# Reading the interface of a YwpF minibinder

The target is the bacterial protein YwpF, possibly just one domain of it: MKTFKLCTLRILMDESGRDTTIPLTIKDGLTVSTDQTAQWVAEIVVLENDQPIIDELFTKNLRALIEITISRPDNDPAAMIVTPLESTRLSEGVSYLFKGKMVMMKNDLSESILREVVEDHFTGEALIQEYKDRRSKRGAHITSIAKETFKQYLHENPSVS

The starting binder is a helical miniprotein of 63 residues: SNERRRLIAAYKATIAEIEGIIAENEQAAADGTLTKEELEAGGRYVKALKVLLEITIEELERQ

This is the structural model for those sequences.
């Protein structure tokens, strides 16, 4: 059983058809998993300004595709298909609990790109700029793939409600 | 299988331990040993673990 800090979260799309990327400001977050299944549980605390965005998912019980970073905010993001479970009011904010499965782990994306840039003989400031450019392009491509995977998942697993 | 049954039993025992921790933390908050914020932070964590184990048990029983 492993526990990670959930650092950032963006909603990429949901099963109501919304396809606009929505970053959420989270006060705190965590995610937990077991080696026995591919199931993850994620929990975020959201302050008042961003609650209406996430409340719609929980009120309508909408599955969503989210993008998260874990452990450190500058790590490569991961995409997850999530189902809302419950929300709980706290002294400061609301706790939102999800279950989900990872769609795409972007582990080593930054390392892979850096390795390519070094192999292509970039150095100094040119290395930094080329790394940033390649990372940006691959990020957009990975997001597009995750959205296609989510749409296929919904098609194969239609809602019962 | 016997292994799946043992895992389910172990997870149920862990859930019972988590429920005990929740009760202890509630008592510690009631007597002033924990702040309300500390109670809430600990409660979020153990709730996430409990829910994960419940979902895992459901998936294993479905197999």
């Amino acid at each position: 059983m492993k526990t990670f800090k959930l650092c950032t979260l963006r909603i990429l799309m949901d099963e109501s058809g919304r396809d606009t990327t929505i970053p959420l400001t989270i006060k705190d977050g965590l995610t937990v998993s077991t080696d026995q299944t591919a199931q993850w549980v994620a929990e975020i605390v959201v302050l008042e300004n961003d609650q209406p965005i996430i409340d719609e998912l929980f009120t309508k019980n909408l599955r969503a595709l989210i993008e998260i970073t874990i452990s450190r905010p500058d790590n490569d993001p991961a995409a997850m298909i999530v189902t809302p479970l419950e929300s709980t009011r706290l002294s400061e904010g609301v706790s939102y609990l999800f279950k989900g499965k990872m769609v795409m782990m972007k582990n080593d994306l930054s390392e892979s790109i850096l390795r390519e840039v070094v192999e292509d003989h970039f150095t100094g400031e040119a290395l930094i700029q080329e790394y940033k450019d390649r990372r940006s392009k691959r990020g957009a491509h990975i997001t597009s793939i995750a959205k296609e995977t989510f749409k296929q998942y919904l098609h194969e697993n239609p809602s019962v409600s | 299988s016997n292994e799946r049954r043992r895992l389910i039993a172990a997870y149920k025992a862990t859930i019972a331990e988590i429920e005990g921790i929740i009760a202890e933390n509630e008592q510690a908050a009631a007597d002033g040993t924990l702040t309300k914020e500390e109670l809430e932070a600990g409660g979020r964590y153990v709730k996430a673990l409990k829910v994960l184990l419940e979902i895992t048990i459901e998936e294993l029983e479905r197999q």

The site lies mostly on the target's strands, where hydrophobic L30, V32, V41 and L97 sit near acidic D28, E43 and E86. Loops add M1, T34, Q36, T37, Q39, L90 and S91. The binder meets this surface mainly with its second helix, while its first reaches target Q36.

All structures and outcomes here are predictions from a structural model, plausible but unconfirmed by experiment. Each design makes its swaps in the incumbent, the best binder so far, and is compared with it.

## 1. K47R/L49F

Is K47R/L49F predicted to bind better than the incumbent? No, it is a step backward. Binder K47 forms a salt bridge with target E86, whereas arginine, despite its like charge, only grazes E86, T88 and S95. Phenylalanine at 49 keeps target M1 but loses V32, and binder Y45 loses its hydrogen bond to target T3. Either larger side chain may fit less well.

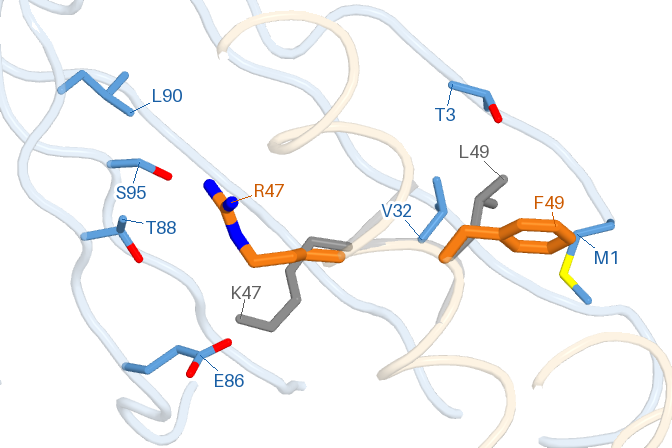
K47R/L49F near target M1, V32, E86 and T88, with old side chains gray, new ones orange and target residues blue. The close-ups each come from a single predicted structure, whose polar contacts are dashed; the text follows the consensus of the predictions, so the two can differ.

## 2. Y45F/A48M

What is the computed binding outcome of Y45F/A48M? A large reduction. Without its hydroxyl, binder residue 45 keeps target L30 but loses T3. Methionine at 48 presses against target L30, T31, V32, V41, A42 and E43, where alanine has only faint contacts. Meanwhile, binder R44 loses packing against target D28 and V45, and binder L49 leaves V32. The methionine may be crowding its neighbors away.

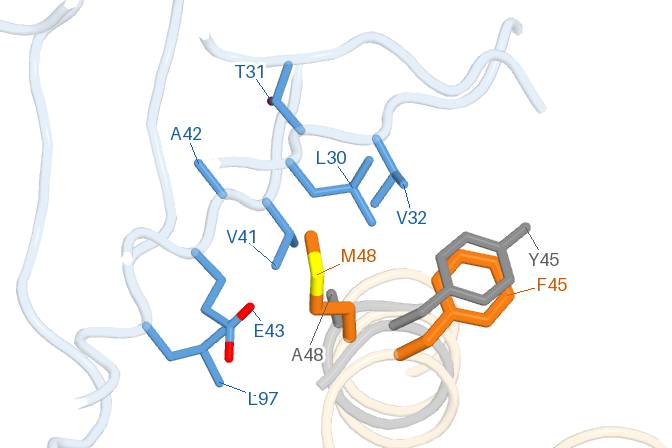
Y45F/A48M beside target L30, V32, V41 and E43.

## 3. A48W/I55E

Is A48W/I55E tolerated without loss of predicted affinity? No, much is lost, and the model cannot place the binder reliably. Tryptophan probably overfills the space over target L30, V32, V41 and L97. Glutamate also removes the hydrophobic side chain resting against target Q39 and K99, so the cause may be shared.

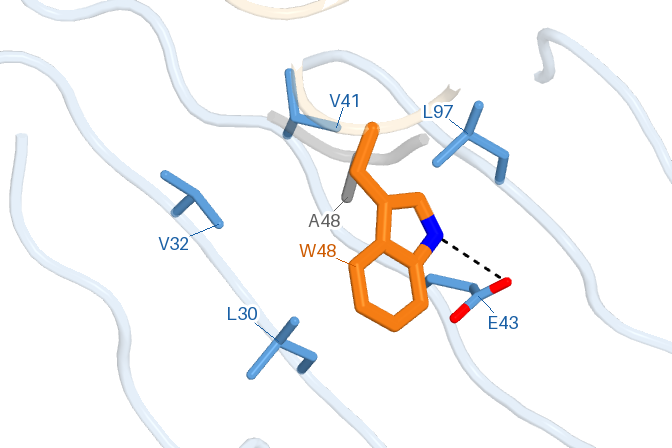
A48W among target L30, V32, V41 and L97.

## 4. R44Y/I55N

Is R44Y/I55N expected to improve on the incumbent? No, it falls far behind, with no dependable binding position. Binder R44 forms salt bridges with target D28 and E43 and lies against V45 and L90. Tyrosine cannot supply that charge, and asparagine at 55 offers less nonpolar surface than isoleucine.

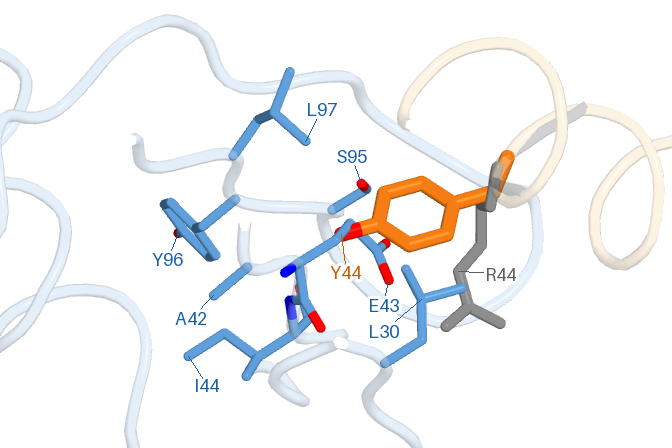
R44Y, laid onto the earlier design's pose, near target L30, E43, S95 and L97.

## 5. E40F/R44N

What does E40F/R44N do to modelled binding? It weakens it greatly and leaves the docking uncertain. Binder E40 touches target L90 and hydrogen-bonds to S91, including its backbone. Phenylalanine cannot make those bonds, while the short, neutral asparagine cannot replace arginine's salt bridges.

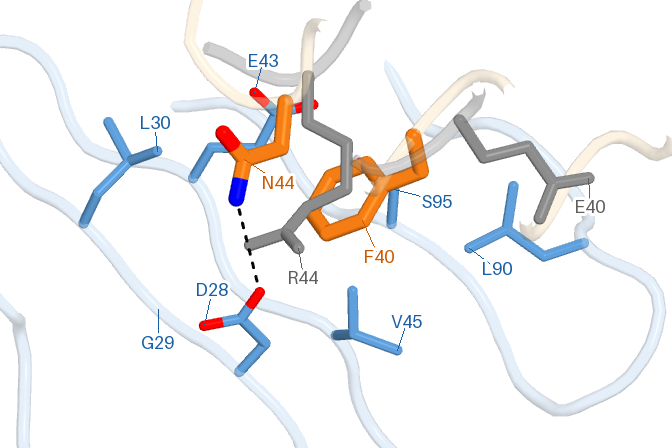
E40F/R44N near target D28, E43, V45 and L90.

## 6. Y45R/V51A

Does predicted affinity survive Y45R/V51A? No, it drops. Arginine at 45 merely brushes target L30, giving up tyrosine's packing there and its hydrogen bond to T3. Alanine at 51 touches target V41 in place of L97. Reduced cover over the hydrophobic strands is a plausible cause.

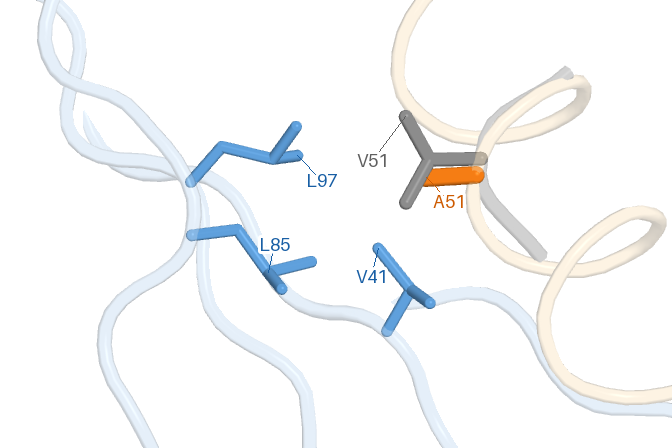
V51A beside target V41, L85 and L97.

## 7. I21T/K36I

Is I21T/K36I a predicted improvement over the incumbent? Yes, it is. Binder residue 21, in the first helix, has no consistent target contact before or after. Residue 36, in the second, gives up a glancing touch on target S91, and binder Y45 loses its hydrogen bond to target T3. These contacts do not explain the gain. Both swaps carry forward in the new incumbent.

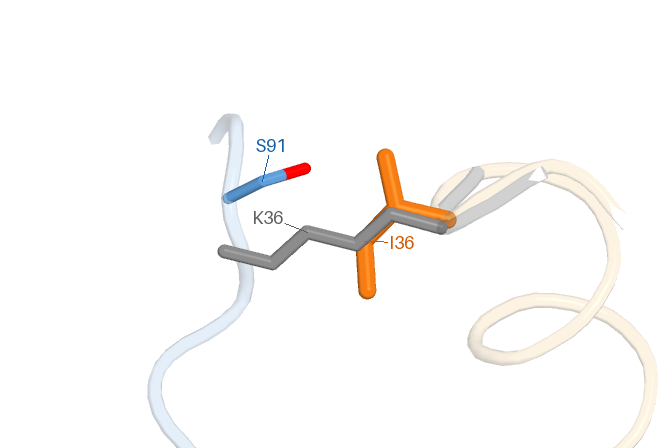
K36I near target S91.

## 8. R44W/L52N

What is the expected binding outcome of R44W/L52N? A steep reduction, with no trustworthy arrangement of the complex. Tryptophan removes the charge facing target D28 and E43. Binder L52 nestles among target M1, V32, S33, T34 and V41, where a polar asparagine is probably costly to bury.

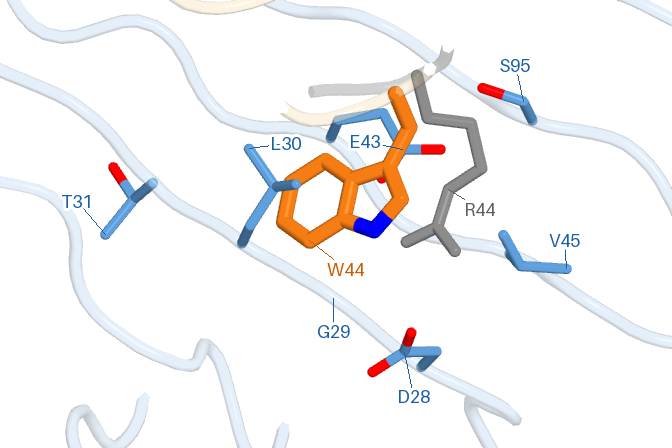
R44W, laid onto the earlier design's pose, near target D28, L30, E43 and V45.

## 9. E40A/K47N

Is E40A/K47N tolerated in the model? No, predicted affinity falls sharply. Alanine at 40 loses both the contact with target L90 and the hydrogen bonds to S91. Asparagine at 47 gives up the salt bridge to target E86 and only skims L97. Both shorter side chains seem unable to reach their former partners.

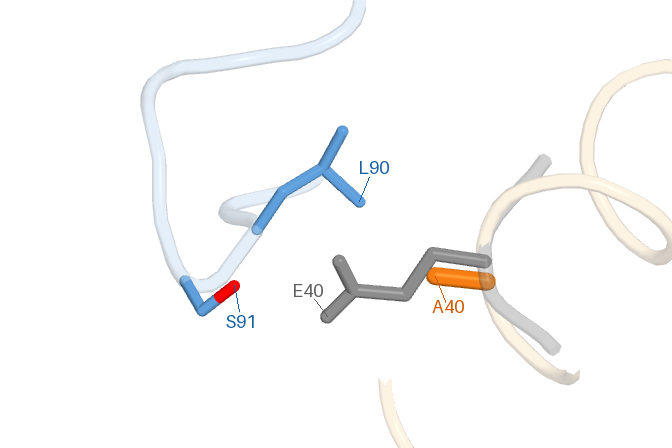
E40A beside target L90 and S91.

## 10. Y11F/Y45Q

Is Y11F/Y45Q computed to bind better than the incumbent? No, it is on par, so the incumbent stays. Phenylalanine at 11 still rests against target Q36, and glutamine at 45 keeps L30 while losing T3. Binder E59 also slips off target T37. Apparently neither position strictly requires tyrosine in this background.

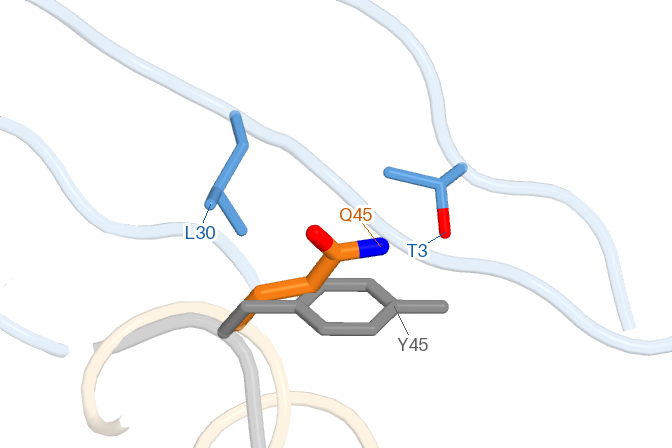
Y45Q beside target T3 and L30.

## 11. R44K/E59D

What happens to predicted binding with R44K/E59D? It declines greatly. Lysine at 44 keeps the salt bridge to target D28 but loses E43 and V45. Aspartate at 59 still touches target T37, and binder K47 gains a hydrogen bond to target T88. Both swaps preserve charge, so the likelier problem is that lysine cannot span the two acids as arginine's broad guanidinium group does.

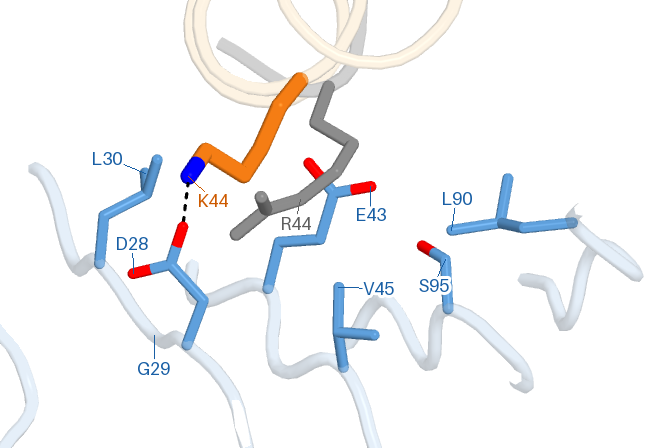
R44K near target D28, E43 and V45.

## 12. Y45D/I55Q

Can Y45D/I55Q be made without losing modelled affinity? No, the loss is large, and the binder finds no convincing placement. Aspartate puts a short, charged side chain by hydrophobic target L30, while glutamine replaces the isoleucine lying against target Q39 and K99. Either could weaken nonpolar packing.

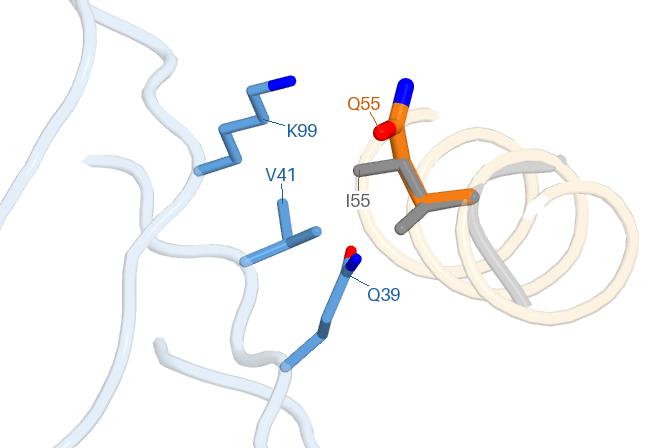
I55Q near target Q39, V41 and K99.

## 13. R44K/Y45M

Is R44K/Y45M expected to beat the incumbent? No, it is a long step backward, and its binding position is unresolved. Methionine replaces the ring that covers target T3 and L30. Its share is unclear, but lysine at 44 also appears in design 11, which strengthens the suspicion that charge alone is insufficient opposite target D28 and E43.

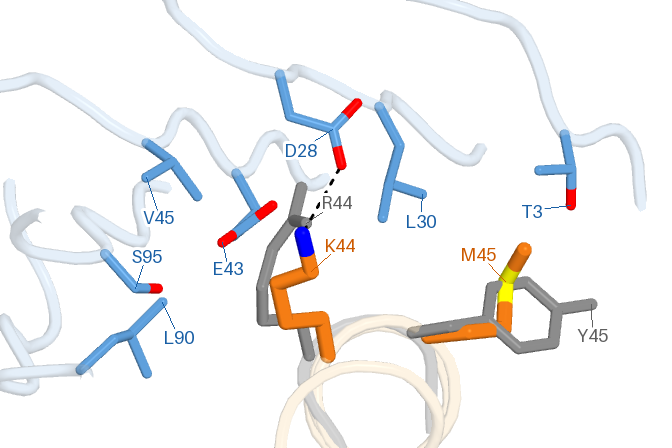
R44K/Y45M near target T3, D28, L30 and E43.

## 14. E40Q/E59K

What is the computed effect of E40Q/E59K on binding? A large reduction. Glutamine at 40 keeps target L90 and the hydrogen bonds to S91. Lysine at 59 keeps target T37 and adds a hydrogen bond to Q39, which binder L52 now also touches, though binder Y11 leaves target Q36. Both swaps remove negative charge, but the contacts do not account for so large a decline.

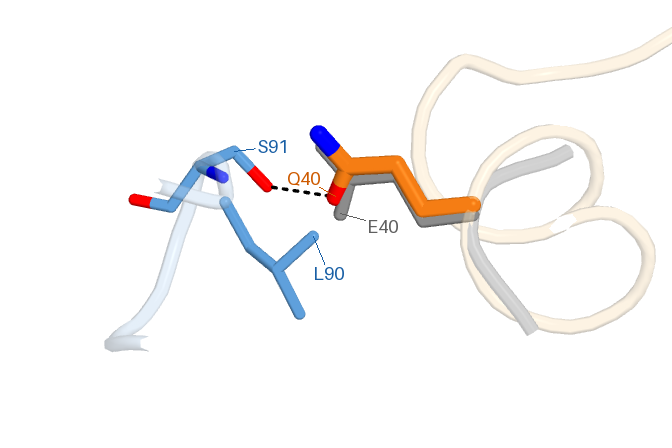
E40Q beside target L90 and S91.

## 15. L39R/A41K

Is L39R/A41K tolerated without loss of predicted affinity? Yes, and it even improves. Binder residue 39 makes no lasting target contact as leucine or arginine. At 41, lysine forms a salt bridge with target D28, where alanine has no steady partner.

In the first helix, binder Y11 gains a hydrogen bond to the backbone of target Q36, and binder T14 settles against T34 and Q36. Some packing disappears: binder R44 against target D28, V51 against L97, and L53 against M1. The new salt bridge is a plausible source of the gain, although neither swap is tested alone. Both carry forward in the new incumbent.

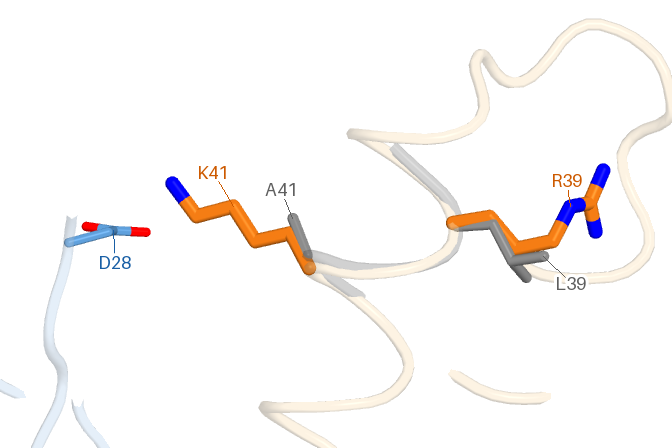
L39R/A41K with target D28.

## 16. Y11L/R44E

Is Y11L/R44E predicted to improve on the incumbent? No, it is far weaker, and the model settles on no reliable complex. Glutamate at 44 would face target D28 and E43 with their own charge, probably turning attraction into repulsion. Leucine at 11 also lacks the hydroxyl needed to bond with the backbone of target Q36.

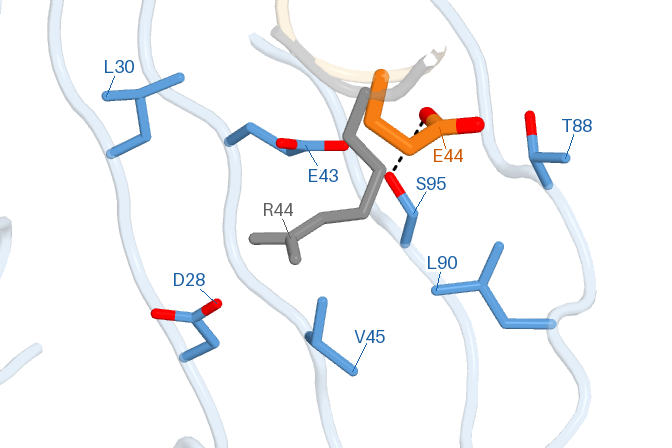
R44E near target D28, E43 and V45.

## What YwpF wants from a binder

The best overall is design 15, which carries I21T/K36I/L39R/A41K. It is predicted to bind far better than the starting binder, with a confidently modelled interface.

Its sequence is: SNERRRLIAAYKATIAEIEGTIAENEQAAADGTLTIEEREKGGRYVKALKVLLEITIEELERQ

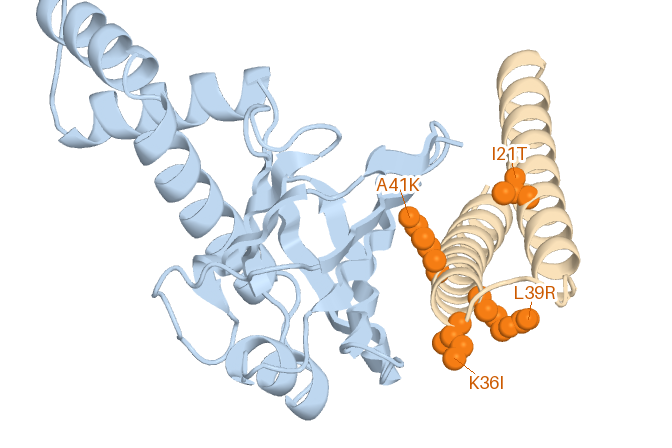
The final complex, with the target pale blue, the binder pale orange and side chains that differ from the start as orange spheres.

Because swaps always come in pairs, preferences at single positions are inferences. The predictions favor positive charge opposite the target's acidic strands: binder R44 spanning D28 and E43, K41 at D28, and K47 at E86. Arginine at 44 has the strongest support, since every design replacing it fares far worse, even with lysine. Alongside, they favor binder E40, which hydrogen-bonds to target S91.

Over the hydrophobic patch, they favor a small alanine at binder position 48, with aliphatic L49, V51, L52 and I55 covering target M1, V32, V41, L85 and the nonpolar parts of Q39 and K99. Position 45 suits a side chain that reaches target L30, with glutamine apparently serving as well as tyrosine.

At the edges of the final model, binder Y11 and T14 meet target Q36, E17, I18 and T21 surround target M1, E37 pairs with target K27, and T56 and E59 touch target T37. Most of these contacts go untested.

The predictions argue against bulk at binder position 48, polar residues at 52 and 55, shorter side chains at 40 and 47, and above all giving up the arginine at 44.